Student: The target is ornithine carbamoyltransferase, with this sequence: MDCVMCGLANGVEPDAVYFADDDIVAVTPLRKMSRVHYVLLPREHIDDLPTLLRDHPKLAAKIMQRAAEIATERKIDATGYRLVWNFGPDTKQRIPHPHLHLLGGQRMTDTLA

The starting antibody Fv is: VH: QVQLVQSGAEVKKPGASVKVSCKASGYTFTEKNIHWVRQAPGQGLEWMGYINPQTGNTKYNEKFKGKATMTSDTSASTAYMELSSLRSDDTAVYYCARKGDNVPYLAYWGQGTTVTVSS VL: DIVMTQSPSTLSASVGDRVTITCKASQSINYNLAWYQQKPGKAPKLLISDVSELLSGVPSRFSGSGSGTEFTLTISSLQPDDFATYFCQQNYDYPWTFGQGTKLEIK

Computed backbone of the complex, before any changes:
Amino acid sequence: MDCVMCGLANGVEPDAVYFADDDIVAVTPLRKMSRVHYVLLPREHIDDLPTLLRDHPKLAAKIMQRAAEIATERKIDATGYRLVWNFGPDTKQRIPHPHLHLLGGQRMTDTLA
Amino acid sequence: QVQLVQSGAEVKKPGASVKVSCKASGYTFTEKNIHWVRQAPGQGLEWMGYINPQTGNTKYNEKFKGKATMTSDTSASTAYMELSSLRSDDTAVYYCARKGDNVPYLAYWGQGTTVTVSS
Amino acid sequence: DIVMTQSPSTLSASVGDRVTITCKASQSINYNLAWYQQKPGKAPKLLISDVSELLSGVPSRFSGSGSGTEFTLTISSLQPDDFATYFCQQNYDYPWTFGQGTKLEIK
């Protein structure tokens, strides 16, 4: 199965990796949408976000907890950050492997959609 | 301690080729790309590209496609850059470099290799 | 390619002075900007990541600011060790590009 996110989780782009453990990888996207921008994903292949939430709820929570820890490391915990999961074509999701955006480090607009 | 140690200075004639080495130590060689940066005498810095030592994949600055060939040898923890069809304007210091562990910029640099091309 | 333009090209200053070096990008690069210091015969040294984040061991007299297309490096009280050439670099898009450099000289 050719999953782009599985490749990232397994070191295909090693310069992109900010953090990795047995369960979670955080990568820096090429085109940041904010001064601090990471994409966190499960290391194992999971088909989509509903599957992650239904079948792996503790991993989903761990990914969000790890994002909050990274926000502290990058000193955006006091100023604030957004965590964004995208699912489905209305979000312009291209890759079904679930991944969480951590965004912060700048004043953001109120526009959520 | 992360270290990048480059091969020594080279003097070449026009038309020749040169292969610069960059031996890495203090980390797992396949965990980070090796970048190459050029600095002509009295000039600024130019990013030439990188190699992924795990996969062998490369990305080149278009300016250096056909001039530079980047390879690596994982068993030796060494990256290489070969410059072909040398011209006098290829005279420069060539650096290898690596991103920091949690820093998305080039935090570790080799000492540089001076390549001089003269008739 | 994203063109990074530094000003001034050469700056003469005295120990104790406050100096500012400017870097302008030809398009918005958000916060994808680093500063390097280079002394003659040495490899560049990364000073500042993502506009304003000082690397470990970099003195607090160095600071960076800016976003989008305009960025500054400031040395609040110049020391003898600070006389060097400074480069900005963007990693927003490939190819990565550097500014042409600013040589900081003793007056």

Tutor: All structures and outcomes here are computational predictions, not experimental measurements.

Student: Numbering sequentially along the antibody's heavy chain (HC) and light chain (LC), what happens with LC S52G plus LC E53R?

Tutor: LC S52 only grazes target R35, while LC E53 forms salt bridges with target R35 and R74. Predicted affinity is far lower, so the starting design remains the baseline. No reliable pose emerges. Placing a positive charge beside two arginines is a likely cause, though the glycine may also contribute.

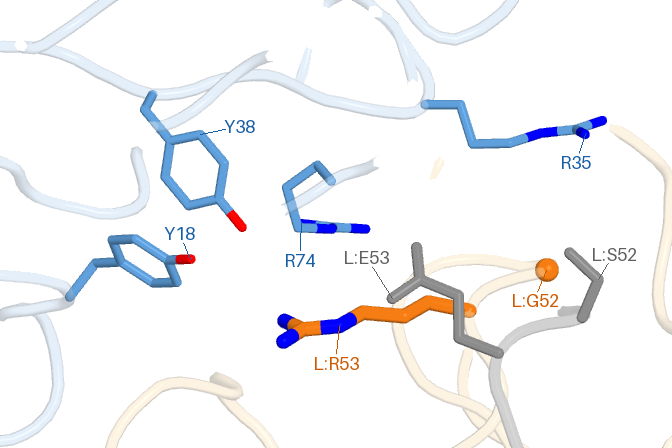
LC E53R and LC S52G near target R35 and R74, with old side chains gray, new ones orange and target residues blue. Here and below, any dashes link polar atoms that lie close in one sampled model; the description keeps to bonds found in a majority of the models.

Student: What about HC H35R with LC Y31F?

Tutor: HC H35 hydrogen-bonds to target D15, and LC Y31 rests against target R35 and Q106. This candidate has lower predicted affinity and is set aside. Its binding arrangement is uncertain, so contacts cannot explain the loss or assign it to either substitution.

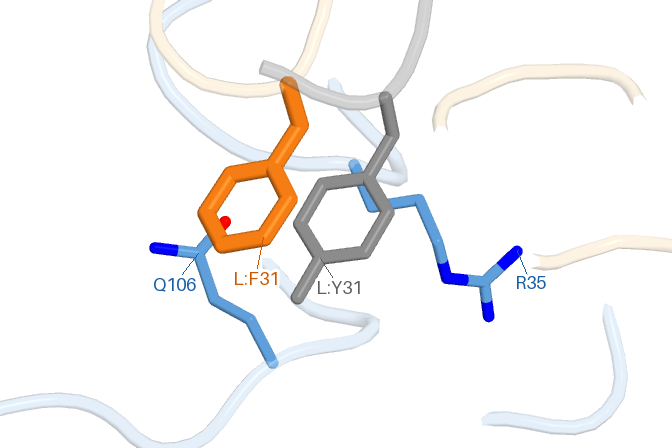
LC Y31F with target R35 and Q106.

Student: How does LC Y92K fare?

Tutor: LC Y92 lightly touches target L30 and R31. Predicted affinity falls far below the baseline, and the tyrosine stays. The candidate cannot be placed on the target with confidence, but lysine may be repelled by target R31, or the aromatic ring may support its own loop.

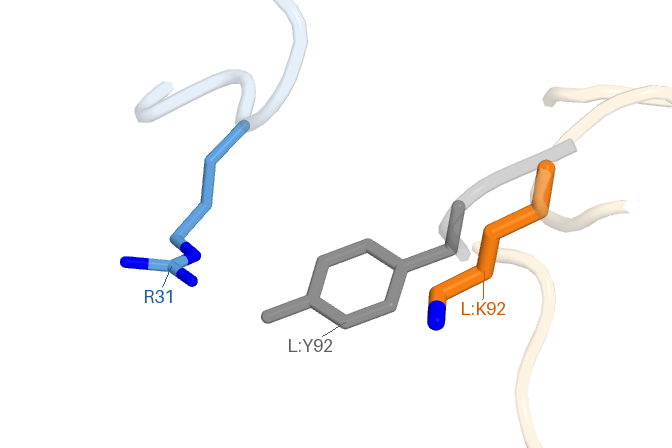
LC Y92K beside target R31.

Student: And HC N102K?

Tutor: HC N102, in CDR-H3, lies against target Y18. With lysine, predicted affinity is higher, and this candidate becomes the baseline. HC K102 keeps that contact and adds a salt bridge to target E73. Its long side chain probably lets it lie along the ring while bringing a positive charge to the acid.

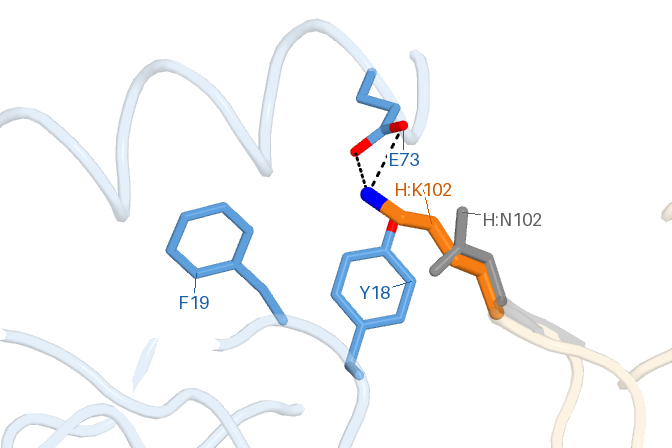
HC N102K with target Y18, F19 and E73.

Student: What does LC E53W do?

Tutor: LC E53, in CDR-L2, sits against target R35 and pairs with the charges of both R35 and R74. Predicted affinity is lower, so glutamate is retained. Tryptophan contacts target V36, R74, K75 and I76, but that packing apparently cannot make up for the lost salt bridges.

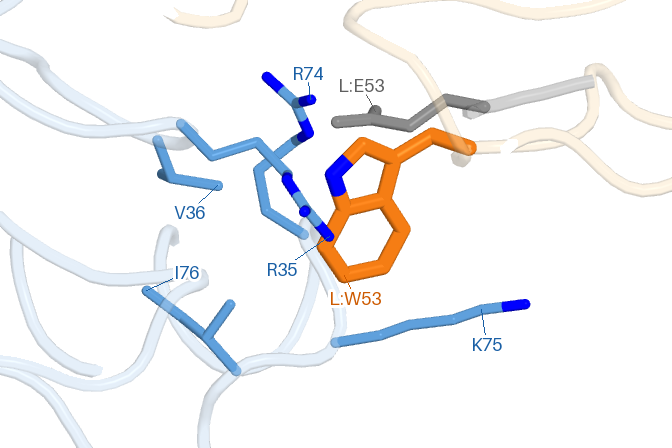
LC E53W among target R35, V36, R74, K75 and I76.

Student: What comes of HC Q54M?

Tutor: HC Q54, in CDR-H2, just brushes target N10 and G11. Predicted affinity is about the same, and the baseline stands. Methionine settles against target G11, but a glycine offers little surface to bury, which may be why the contact adds so little.

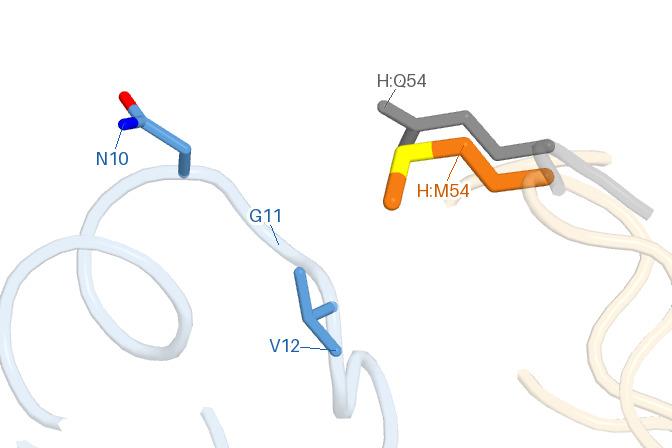
HC Q54M near target N10, G11 and V12.

Student: How about HC H35E?

Tutor: This replaces the histidine that hydrogen-bonds to target D15. There is little change in predicted affinity, and the substitution is not kept. Glutamate puts a like charge near target D15, while LC W96 gains contact with target L30. These effects may offset each other, or the histidine's bond may simply contribute little.

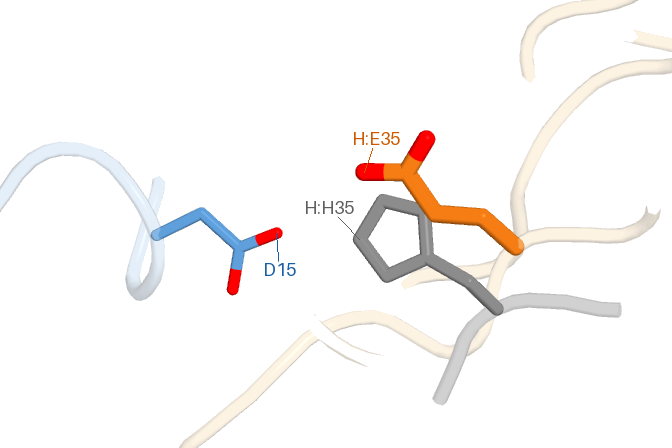
HC H35E beside target D15.

Student: What happens when HC N33R is combined with LC E53D?

Tutor: HC N33, in CDR-H1, nestles against target D15 and hydrogen-bonds to it through both backbone and side chain. LC E53 bridges to target R35 and R74. The pair gives far lower predicted affinity and is dropped. HC R33 gains a salt bridge to target E13 but loses the side-chain hydrogen bond to D15, while LC D53 keeps its salt bridges but loses packing against target R35. The lost hydrogen bond may matter, though this candidate alone cannot separate the substitutions.

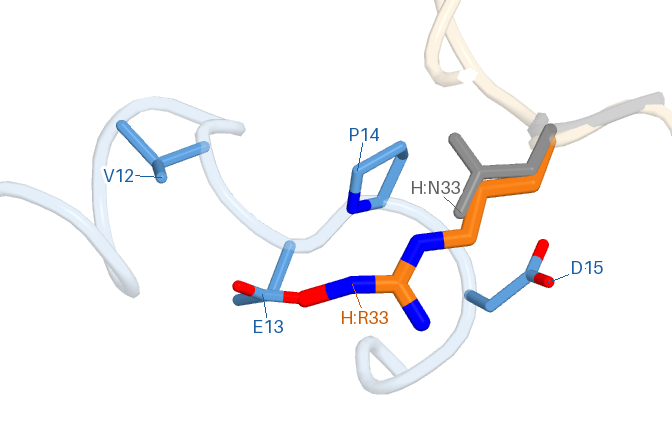
HC N33R with target V12, E13, P14 and D15.

Student: What is the effect of LC N32W?

Tutor: LC N32, in CDR-L1, makes only glancing contact with target L30 and K32. Predicted affinity comes out lower, so asparagine stays. Tryptophan presses against target T28 and K32, while neighboring LC Y31 loses contact with target Q106. The large ring may disturb how this loop fits.

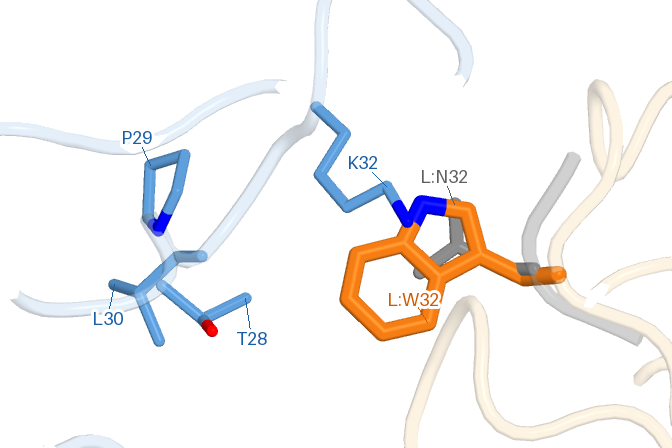
LC N32W near target T28, P29, L30 and K32.

Student: And LC N30L, in the same loop?

Tutor: LC N30 hydrogen-bonds to the backbone of target K32. Leucine leaves predicted affinity essentially unchanged and is not carried forward. Its side chain cannot form that bond and only skims the lysine, suggesting that the bond is dispensable.

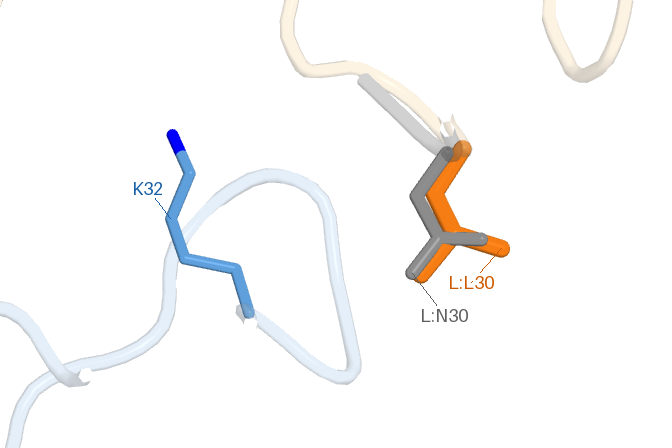
LC N30L beside target K32.

Student: How do HC N52Y and HC Q54N do together?

Tutor: HC N52 hydrogen-bonds to the backbone of target V12 and leans on P14, while HC Q54 grazes target N10 and G11. Predicted affinity is lower, and neither is kept. HC Y52 still meets target P14 but bonds to the G11 backbone instead, and HC N54 has no lasting contact.

Elsewhere, hydrogen bonds appear from HC Y50 to target E13, LC Y31 to target Q106, and LC N32 to the target L30 backbone. However, HC N33 loses its backbone bond to target D15, and HC K102 loses its bridge to target E73. The pair seems to shift the interface, trading away more useful interactions than it gains.

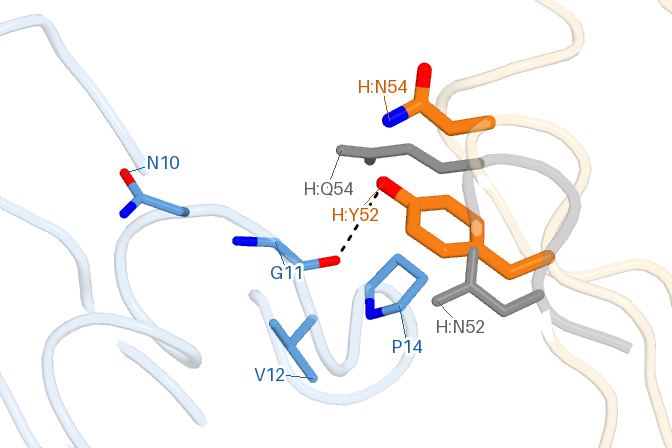
HC N52Y and HC Q54N with target N10, G11, V12 and P14.

Student: What does LC E53D do alone?

Tutor: The glutamate has packing against target R35 as well as its salt bridges to R35 and R74. Predicted affinity holds roughly level, leaving the baseline in place. The shorter aspartate gives up the packing but preserves both bridges, so charge appears to matter more than length. This also points to HC N33R as the main cause of the earlier loss when the two are combined.

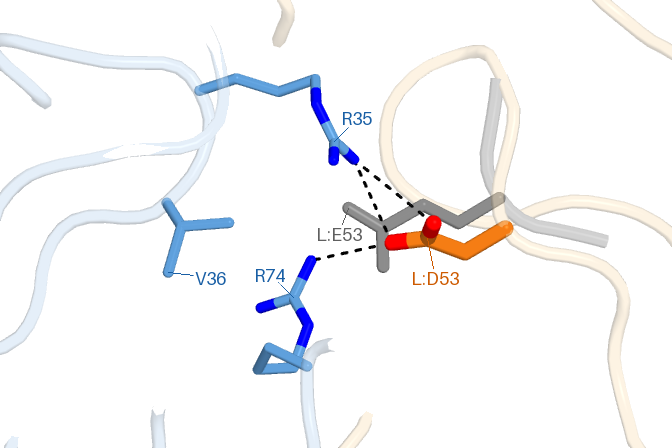
LC E53D with target R35, V36 and R74.

Student: What about LC D93Y?

Tutor: LC D93, in CDR-L3, forms a salt bridge with target R31. The candidate is similar to the baseline in predicted affinity and is not adopted. Tyrosine finds no stable target contact, so the bridge seems to add little, perhaps because water competes well for those charges.

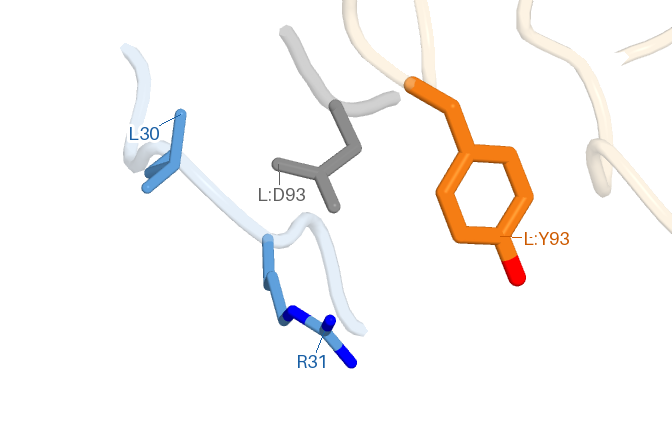
LC D93Y near target L30 and R31.

Student: How does HC T55N with LC Y31A turn out?

Tutor: HC T55 has no consistent target contact, and LC Y31 lies against target R35 and Q106. Together they give higher predicted affinity, and both enter the baseline. HC N55 brushes target V12, and LC A31 retains contact with target R35. LC N32 now fits against target K32, hydrogen-bonding to its backbone and side chain. Removing the ring may let CDR-L1 settle closer, but neither substitution is tested alone, so the credit belongs to the pair.

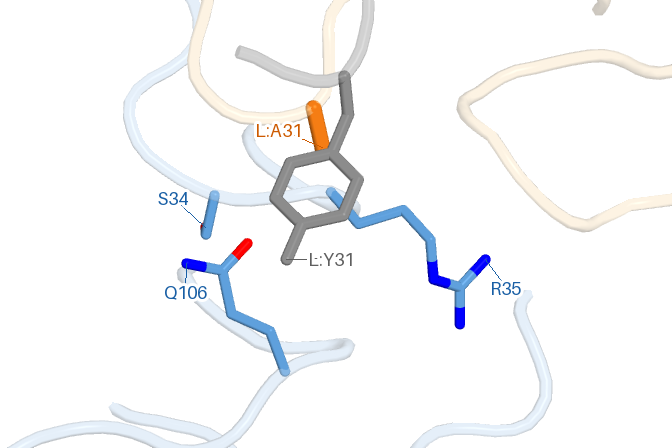
LC Y31A with target S34, R35 and Q106.

Student: And LC W96F?

Tutor: LC W96, in CDR-L3, makes no persistent contact with the target in the baseline. Predicted affinity is higher with phenylalanine, which is carried forward. It only just reaches target L30, but LC Y92 gains a backbone-to-backbone hydrogen bond with target R31. The smaller ring probably helps indirectly, by letting the loop seat better.

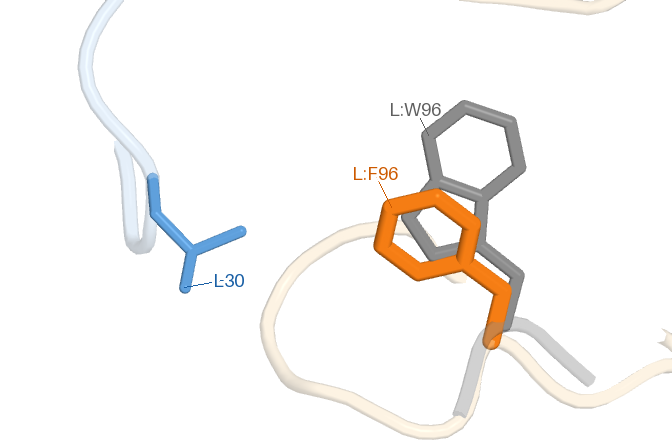
LC W96F beside target L30.

Student: Which candidate is best overall?

Tutor: The one carrying HC T55N, HC N102K, LC Y31A and LC W96F. Its predicted affinity is far higher than the starting design's, and its interface is modelled with confidence. Its sequence is: VH: QVQLVQSGAEVKKPGASVKVSCKASGYTFTEKNIHWVRQAPGQGLEWMGYINPQNGNTKYNEKFKGKATMTSDTSASTAYMELSSLRSDDTAVYYCARKGDKVPYLAYWGQGTTVTVSS VL: DIVMTQSPSTLSASVGDRVTITCKASQSINANLAWYQQKPGKAPKLLISDVSELLSGVPSRFSGSGSGTEFTLTISSLQPDDFATYFCQQNYDYPFTFGQGTKLEIK

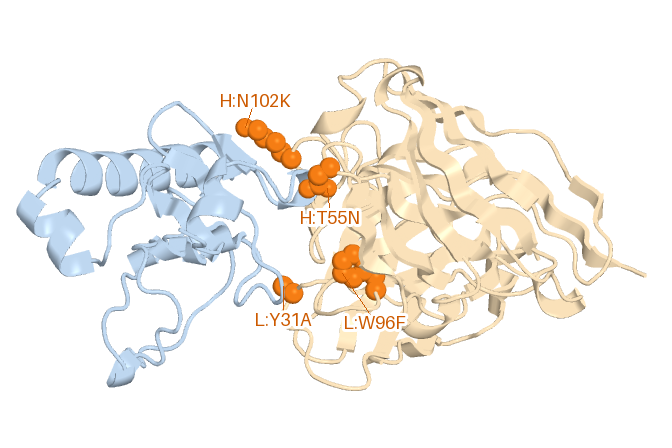
The whole final complex, with the target pale blue, the binder pale orange and side chains that differ from the start as orange spheres.

Student: So what does this target want from a binder?

Tutor: The predictions favor matching charges at two sites: an acid of either length at LC 53 for target R35 and R74, and lysine at HC 102 to meet target Y18 and E73. They also favor compact hydrogen-bonding residues along target V12 to D15, particularly HC N33 and probably HC N52.

Along the target loop from L30 to R35, they favor keeping LC N32 and LC Y92, with phenylalanine at LC 96. Alanine at LC 31 is supported in combination with HC N55. HC K99 against target D15, LC D50 paired with target K32, and LC Y94 against target L30 also form part of the interface, though their importance is untested.

Predicted affinity tolerates HC H35E, HC Q54M, LC N30L and LC D93Y individually, so a visible contact is not always an important one. The predictions argue against losing the acid at LC 53, placing lysine at LC 92, or putting bulky residues at LC 32 or HC 33, even when they bring new contacts.